# Side-chain changes in a minibinder against a Paraburkholderia death domain-containing protein

The surface covered by the binder was a band of hydrophobic side chains, running from the target's helices into a loop bearing tryptophan, proline and methionine, with charged residues along its edges. The target was a death domain-containing protein from Paraburkholderia, possibly a single domain of it. All structures and binding outcomes here were computed, and none was measured in an experiment.

Target sequence: MVPHLSGRENEIEHINVMCLQLFDRWCEARSVVPLRHLLRGWPLMNSDPESLRRLGTALRDLRREHLHDSNDASFQKVCELSDCVEELLAPASLPAWATSGR

Starting binder, 70 residues in four helices: SPKERARELARQIADEYRQFQEAGPGDPAAQERAKRQVQALADSREFNDALEPNTDAFIEVLHTELRKYL

In silico complex, binder last:
């Protein structure tokens, strides 16, 4: 559990940088299928829920279809991004400390 | 030519990223429009047709142009 950064803007910037690293890697590898998935949800403008849902769906598709090799750095980064996006999509009507997850 | 059409598609996608950046947070409607356009281009049949034999031309332009804005 990494403490949240001081603002959602820092988290959005972090997500976009990680997506850019994947973009560079997949362009170099000529990996069109993962690029297509990424383009459907990236970039994020801000913490807009619709934008976050689009990226979340794209990342979920990437985890399911393309990247099952746990030794692959791209797979690890996709999983980390997916977790970050899901955290930002947590219900706004519940305070973060009200969820009793462990 | 098919190769030039693939380059045009890549430029079109990159231009939506440019418009997204130029609009900034002060014009969220313009940002939303650009994002929806990128998604539509990525889901289009034209995308499939442009990539098949011309992947290198498409990716080279996309990578070069999009990196200018990010």
């Amino acid at each position: 559990m990494v403490p949240h950064l001081s603002g959602r803007e820092n988290e959005i910037e972090h997500i976009n940088v990680m997506c850019l690293q994947l973009f560079d890697r997949w362009c170099e590898a000529r990996s069109v299928v993962p690029l297509r998935h990424l383009l459907r949800g990236w970039p994020l403008m801000n913490s807009d829920p619709e934008s976050l849902r689009r990226l979340g769906t794209a990342l979920r598709d990437l985890r399911r279809e393309h990247l099952h090799d746990s030794n692959d750095a791209s797979f690890q980064k996709v999983c980390e991004l997916s977790d970050c996006v899901e955290e930002l999509l947590a219900p706004a009507s519940l305070p973060a400390w009200a969820t009793s997850g462990r | 030519s098919p190769k030039e059409r693939a380059r045009e598609l890549a430029r079109q996608i990159a231009d939506e990223y440019r418009q997204f950046q130029e609009a900034g947070p002060g014009d969220p409607a313009a940002q939303e429009r650009a994002k929806r356009q990128v998604q539509a281009l990525a889901d289009s049949r034209e995308f499939n047709d442009a990539l098949e034999p011309n992947t290198d031309a498409f990716i080279e332009v996309l990578h070069t142009e999009l990196r200018k804005y990010l």

Each design was made from the best design so far and compared with it. A change was carried forward only where stated.

## Design 1: p.Phe20Gly

Binder Phe20, in helix 1, rested against target Pro43 and Met45. For p.Phe20Gly, the predicted call was worse.

Glycine only grazed target Met45. Binder Tyr17 left target Leu39 and Trp42 for Met45, while binder Gln31 gained hydrogen bonds to the loop. These gains apparently could not replace the lost aromatic packing.

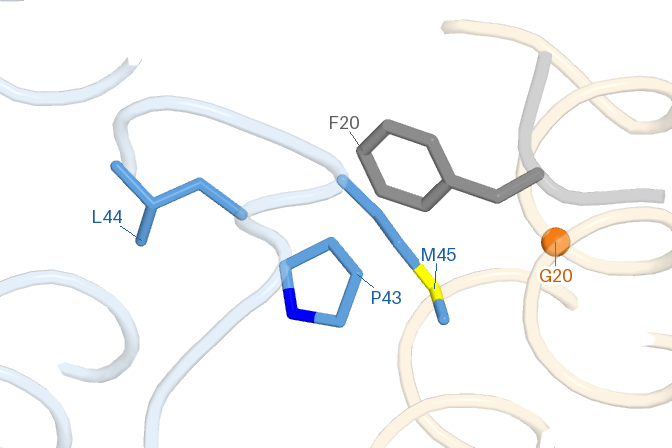
The p.Phe20Gly change, with the old side chain in gray, the new residue in orange and target Pro43, Leu44 and Met45 in blue. These views use one predicted model apiece and draw its polar contacts as dashes; the text counts only contacts that most of the models share.

## Design 2: p.His63Ile

Binder His63, in helix 4, lay against target Phe23 and Cys27 and hydrogen-bonded to Asp24. When p.His63Ile was introduced, predicted binding was greatly weakened.

The binder could no longer be placed reliably, so there were no new contacts to interpret. Histidine probably suited this site by combining a flat ring with hydrogen bonding, and isoleucine's side chain offers neither.

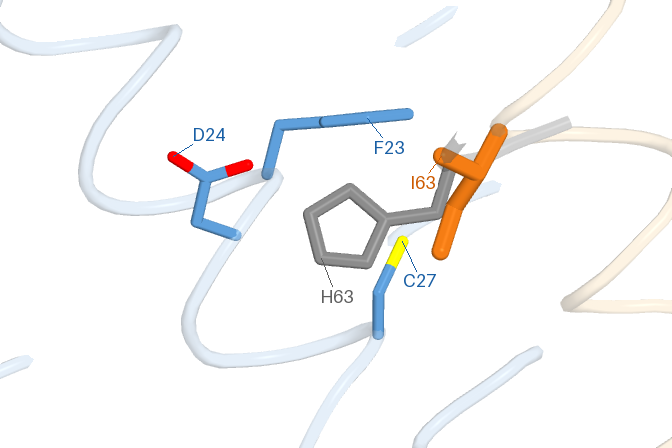
The p.His63Ile change beside target Phe23, Asp24 and Cys27.

## Design 3: p.Ile13Phe

Binder Ile13, in helix 1, had no lasting contact with the target. The p.Ile13Phe change increased predicted affinity and was carried forward.

The new ring reached target Leu39 and Pro43, and the binder shifted. Binder Tyr17 moved from target Leu39 and Trp42 to Met45, which binder Val38 also met, and binder Lys35 formed a salt bridge with target Asp48. The larger side chain likely covered hydrophobic surface beyond isoleucine's reach.

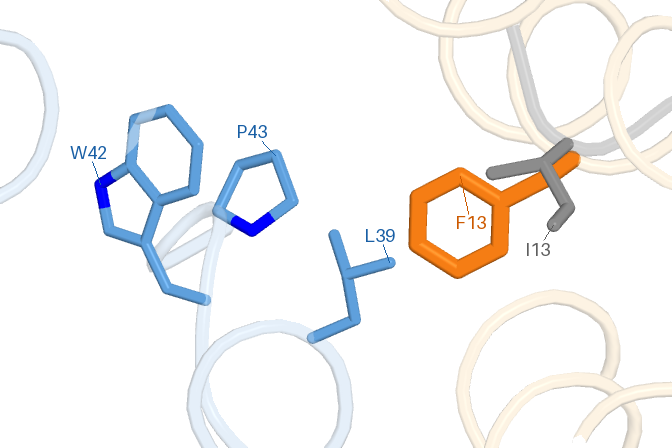
The p.Ile13Phe change beside target Leu39, Trp42 and Pro43.

## Design 4: p.Val38Gln

Binder Val38, in helix 2, touched target Met45. For p.Val38Gln, the computed call was no real difference.

Glutamine kept that contact, suggesting that its methylene groups could stand in for valine.

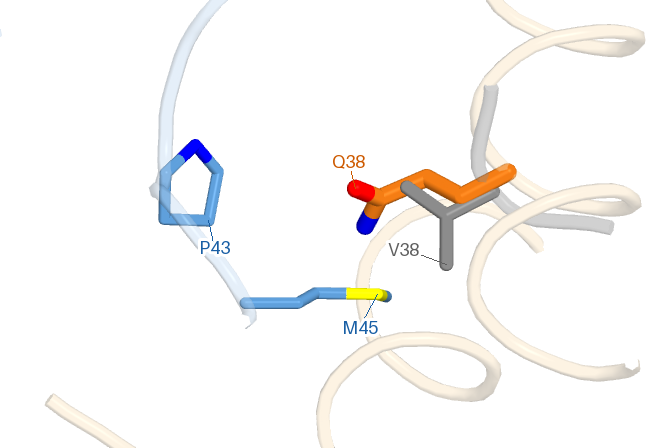
The p.Val38Gln change beside target Pro43 and Met45.

## Design 5: p.Pro53Glu

Binder Pro53, in helix 3, did not consistently touch the target. When p.Pro53Glu entered the best design so far, predicted binding improved, and the change was kept.

Glutamate made no lasting contact either. Elsewhere, binder Leu51 and Thr55 met target Leu35 and Val32, respectively, while binder Glu60 and Leu70 lost target Arg30 and Phe23. These exchanges did not clearly explain the gain, though removing proline may have relaxed the helix.

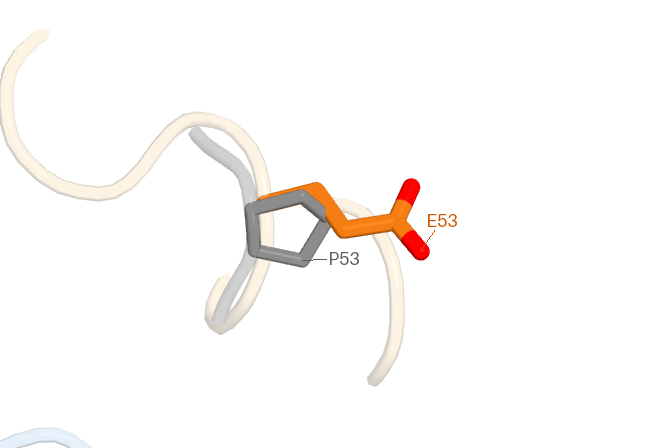
The p.Pro53Glu change, with no target residue near enough to draw.

## Design 6: p.Glu16Tyr

Binder Glu16, in helix 1, had no regular partner on the target. The p.Glu16Tyr change did not appreciably alter predicted affinity.

Tyrosine merely brushed target Met45, probably burying too little surface to matter.

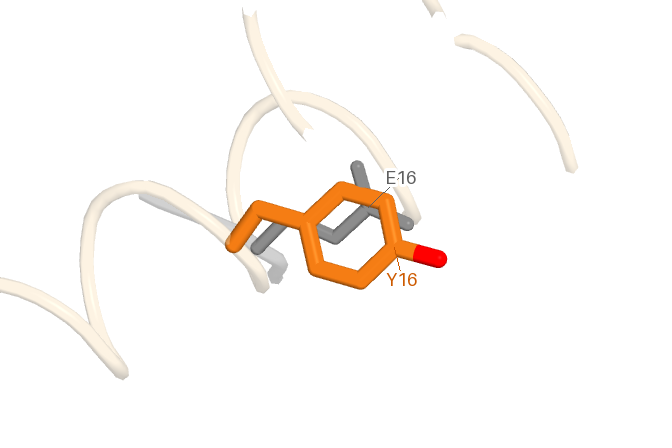
The p.Glu16Tyr change, with no target residue close enough to show.

## Design 7: p.Phe20Gly

In the binder now carrying Phe13 and Glu53, Phe20 touched only target Met45. For p.Phe20Gly in this setting, the predicted call was better, and the change was carried forward.

Glycine hardly reached target Met45, but binder Gln21 hydrogen-bonded to that residue's backbone and binder Gln31 settled against it. Binder Val38 lost its contact there, and salt bridges to target Asp48 and Arg36 disappeared.

The same change had hurt in design 1. Plausibly, once binder Phe13 covered target Pro43, the ring at position 20 became dispensable, and removing it let the glutamines approach the loop.

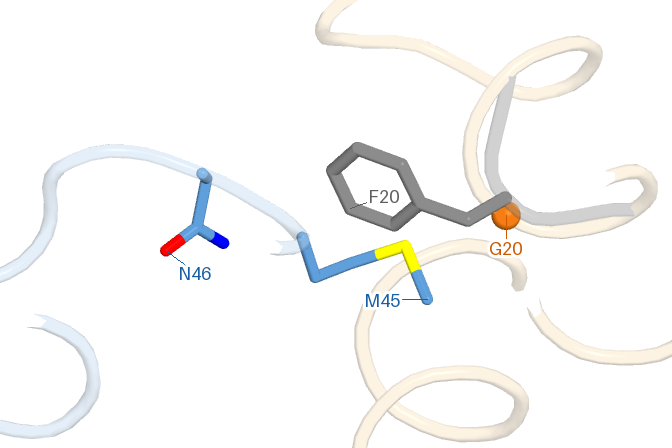
The p.Phe20Gly change beside target Met45 and Asn46.

## Design 8: p.Gln39His

Binder Gln39, in helix 2, leaned on target Arg54. When p.Gln39His was introduced, modelled binding was essentially unchanged.

Histidine kept the contact and added a backbone hydrogen bond with the same arginine. Competition from water may have limited that bond's value.

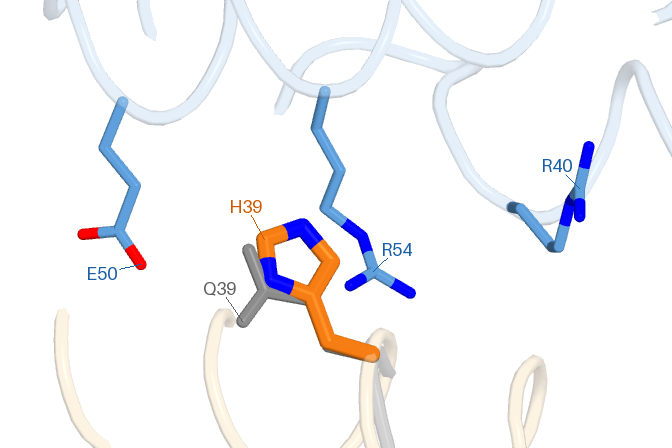
The p.Gln39His change beside target Arg40, Glu50 and Arg54.

## Design 9: p.Ile59Val

Binder Ile59, in helix 4, sat against target Cys27, Arg30 and Leu35. The p.Ile59Val change left expected affinity about the same.

The shorter valine kept target Cys27 and Arg30 but lost Leu35, while binder Glu52 met target Val32. The missing methyl group was apparently either unimportant or compensated for.

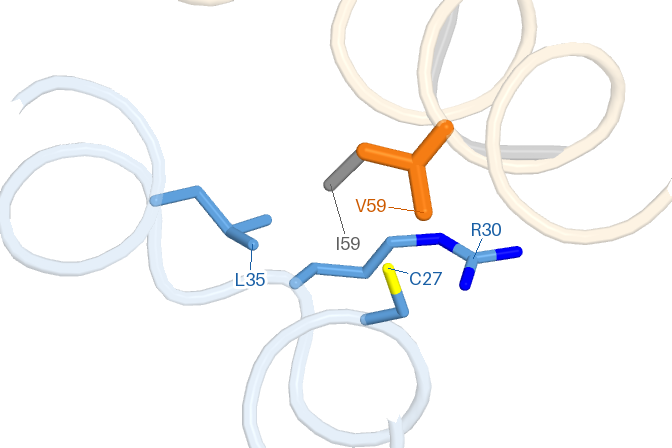
The p.Ile59Val change beside target Cys27, Arg30 and Leu35.

## Design 10: p.Gln39Tyr

The p.Gln39Tyr change replaced the binder glutamine lying against target Arg54. The predicted call was no real difference.

Tyrosine touched target Glu50 and Arg54 and hydrogen-bonded to Ser51, and binder Gln31 bonded to the backbone of target Met45. As with histidine, extra contacts along this polar edge seemed to add little.

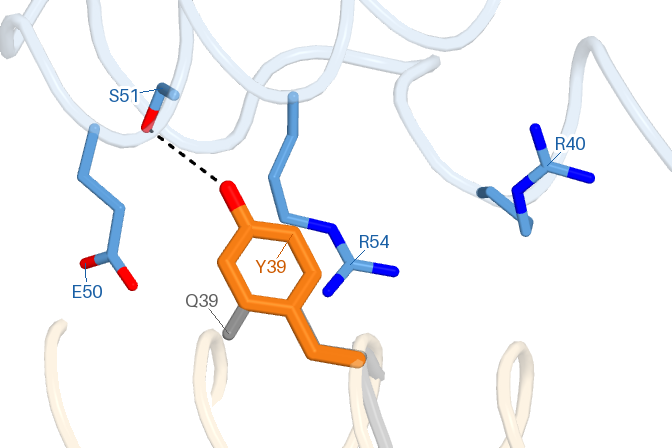
The p.Gln39Tyr change beside target Arg40, Glu50, Ser51 and Arg54.

## Design 11: p.Ile59Leu

The p.Ile59Leu change moved the branch point of the binder side chain touching target Cys27, Arg30 and Leu35. When it was introduced, predicted binding stayed much the same.

Leucine retained those partners, and binder Glu52 gained a salt bridge with target Arg36. Together with valine, it suggested a site tolerant of different aliphatic shapes.

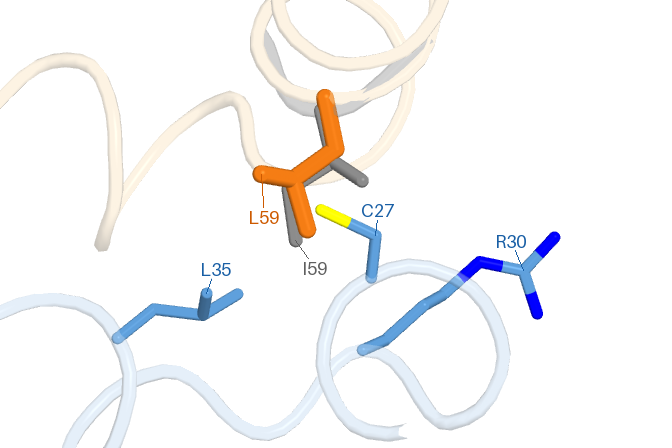
The p.Ile59Leu change beside target Cys27, Arg30 and Leu35.

## Design 12: p.Asp56Trp

Binder Asp56, in helix 4, formed a salt bridge with target Arg30. The p.Asp56Trp change decreased predicted affinity.

Tryptophan lay against the arginine without pairing with its charge, and binder Gln21 lost its bond to the backbone of target Met45. New contacts elsewhere, with target Leu20, Met45 and Asp48, apparently did not make up for these polar interactions.

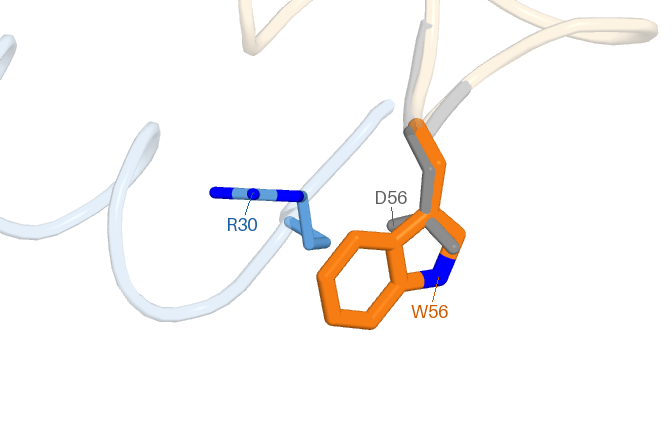
The p.Asp56Trp change beside target Arg30.

## Design 13: p.Arg36Gly

Binder Arg36, in helix 2, made a salt bridge with target Glu50. For p.Arg36Gly, the computed call was about the same.

Glycine had no lasting contact, and binder Glu32 came near the similarly charged target Asp48. The bridge was probably worth little, as is common for ion pairs exposed to water.

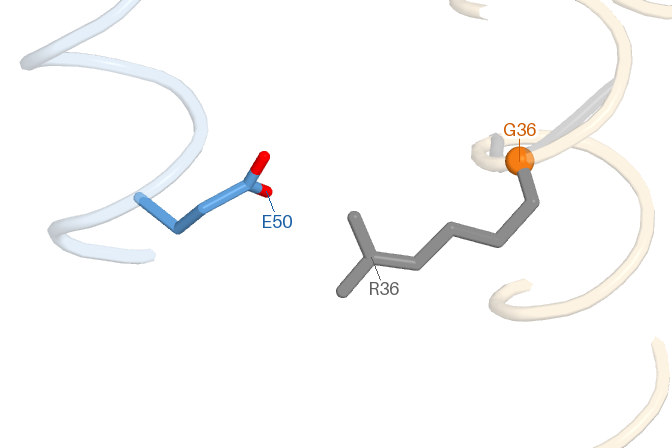
The p.Arg36Gly change beside target Glu50.

## Design 14: p.Tyr17Glu

Binder Tyr17, in helix 1, covered target Pro43 and Met45. When p.Tyr17Glu entered the best design so far, predicted binding was weakened.

Glutamate still touched both. Despite gains elsewhere, binder Gln21 lost its hydrogen bond to the loop and binder Leu66 lost target Pro43. A carboxylate was likely a poorer cover for these nonpolar residues than a ring.

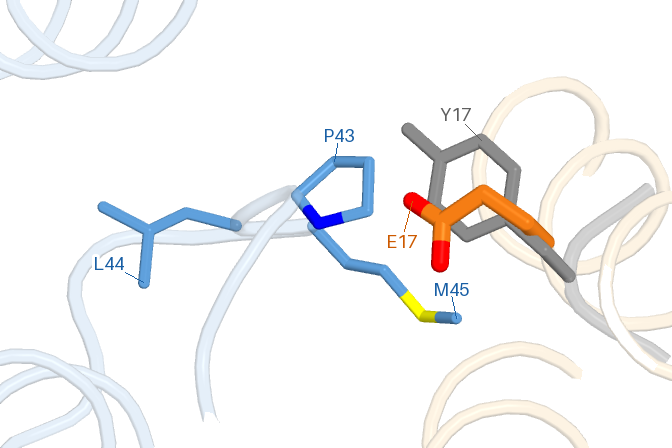
The p.Tyr17Glu change beside target Pro43, Leu44 and Met45.

## Design 15: p.Asp56Asn

The p.Asp56Asn change removed the binder charge paired with target Arg30. It did not noticeably alter modelled affinity.

Asparagine hydrogen-bonded to the arginine instead. Set beside the tryptophan result, this suggested that a compact polar partner mattered more than the charge itself.

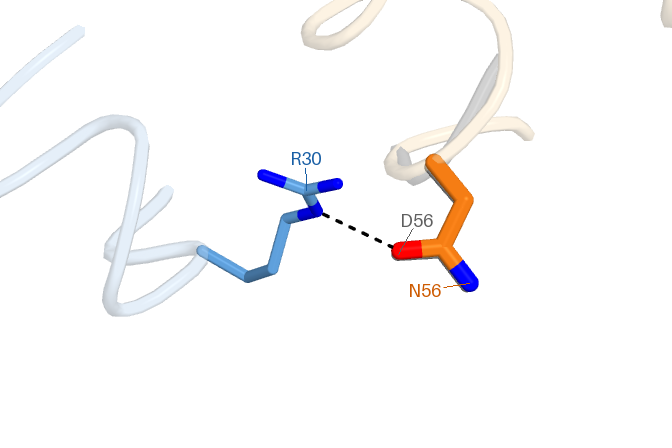
The p.Asp56Asn change beside target Arg30.

## Design 16: p.Tyr17Arg

The p.Tyr17Arg change put a positive side chain in place of the binder ring covering target Pro43 and Met45. The predicted call was worse.

Arginine kept both contacts, but binder Gln21 again lost its hydrogen bond, and binder Lys35 traded target Met45 for Asp48. Since either charge did harm, the loop seemed to prefer a neutral aromatic face here.

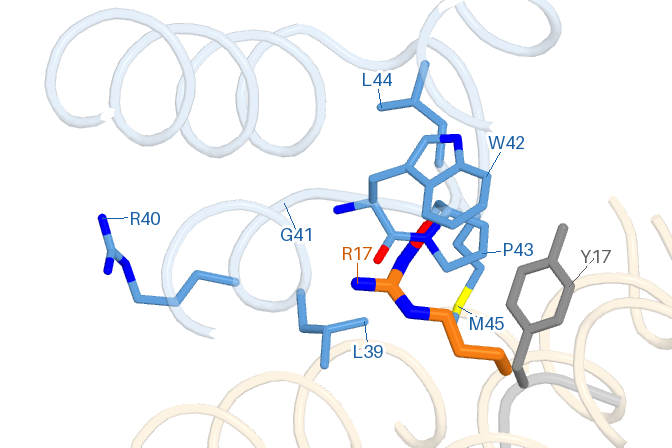
The p.Tyr17Arg change beside the target stretch from Leu39 to Met45.

## Design 17: p.Arg67Tyr

Binder Arg67, in helix 4, lay along target Leu20 and Asp24, forming a salt bridge with the latter. When p.Arg67Tyr was introduced, computed binding was essentially unchanged.

Tyrosine touched both residues and hydrogen-bonded to the aspartate, apparently filling arginine's packing and polar roles alike.

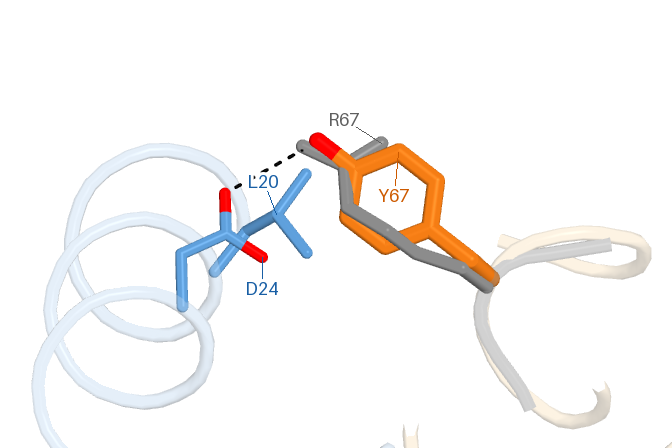
The p.Arg67Tyr change beside target Leu20 and Asp24.

## Design 18: p.Arg67His

The p.Arg67His change shortened the binder side chain that touched target Leu20 and paired with Asp24. It left predicted affinity about the same.

Histidine rested on the leucine and hydrogen-bonded to the aspartate, again suggesting that a hydrogen-bond donor could replace the salt bridge.

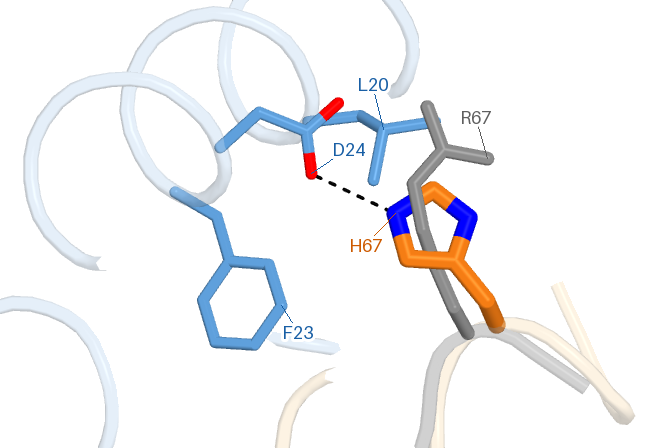
The p.Arg67His change beside target Leu20, Phe23 and Asp24.

## The best design: p.Ile13Phe, p.Phe20Gly and p.Pro53Glu

Design 7 was the best overall, and its predicted binding was far better than that of the starting binder, with a confidently modelled interface.

Final sequence: SPKERARELARQFADEYRQGQEAGPGDPAAQERAKRQVQALADSREFNDALEENTDAFIEVLHTELRKYL

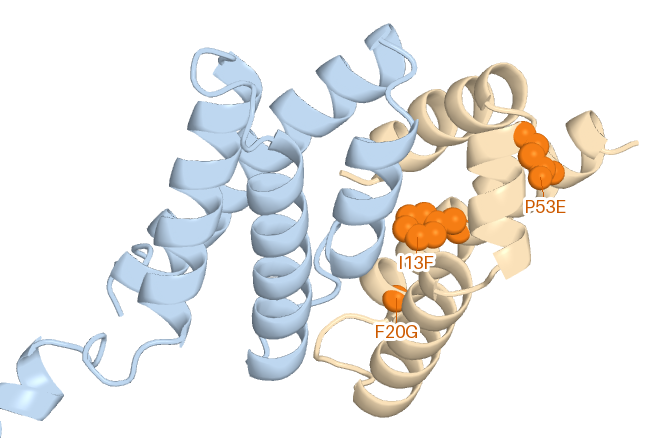
The whole final complex, with the target in pale blue, the binder in pale orange and the changes p.Ile13Phe, p.Phe20Gly and p.Pro53Glu as orange spheres.

## What this target wants from a binder

Around target Leu39, Pro43 and Met45, the predictions favored aromatic rings at binder positions 13 and 17. Glycine at position 20 was favored only once Phe13 and Glu53 were present. Glutamate outperformed proline at binder position 53 without a steady contact of its own.

Along binder helix 4, they favored histidine at 63 against target Phe23, Asp24 and Cys27, and aspartate or asparagine at 56 facing target Arg30. Binder position 59 accepted isoleucine, leucine or valine, and position 67 accepted side chains that could touch target Leu20 while bonding to Asp24. Binder Phe47, Leu51, Leu62, Leu66 and Leu70 completed the modelled hydrophobic face but were never varied. The changes tried at binder positions 16, 36, 38 and 39 mattered little.

The predictions argued against a charge at binder position 17, a bulky tryptophan at 56, removal of Phe20 from the starting binder and, most strongly, isoleucine in place of His63.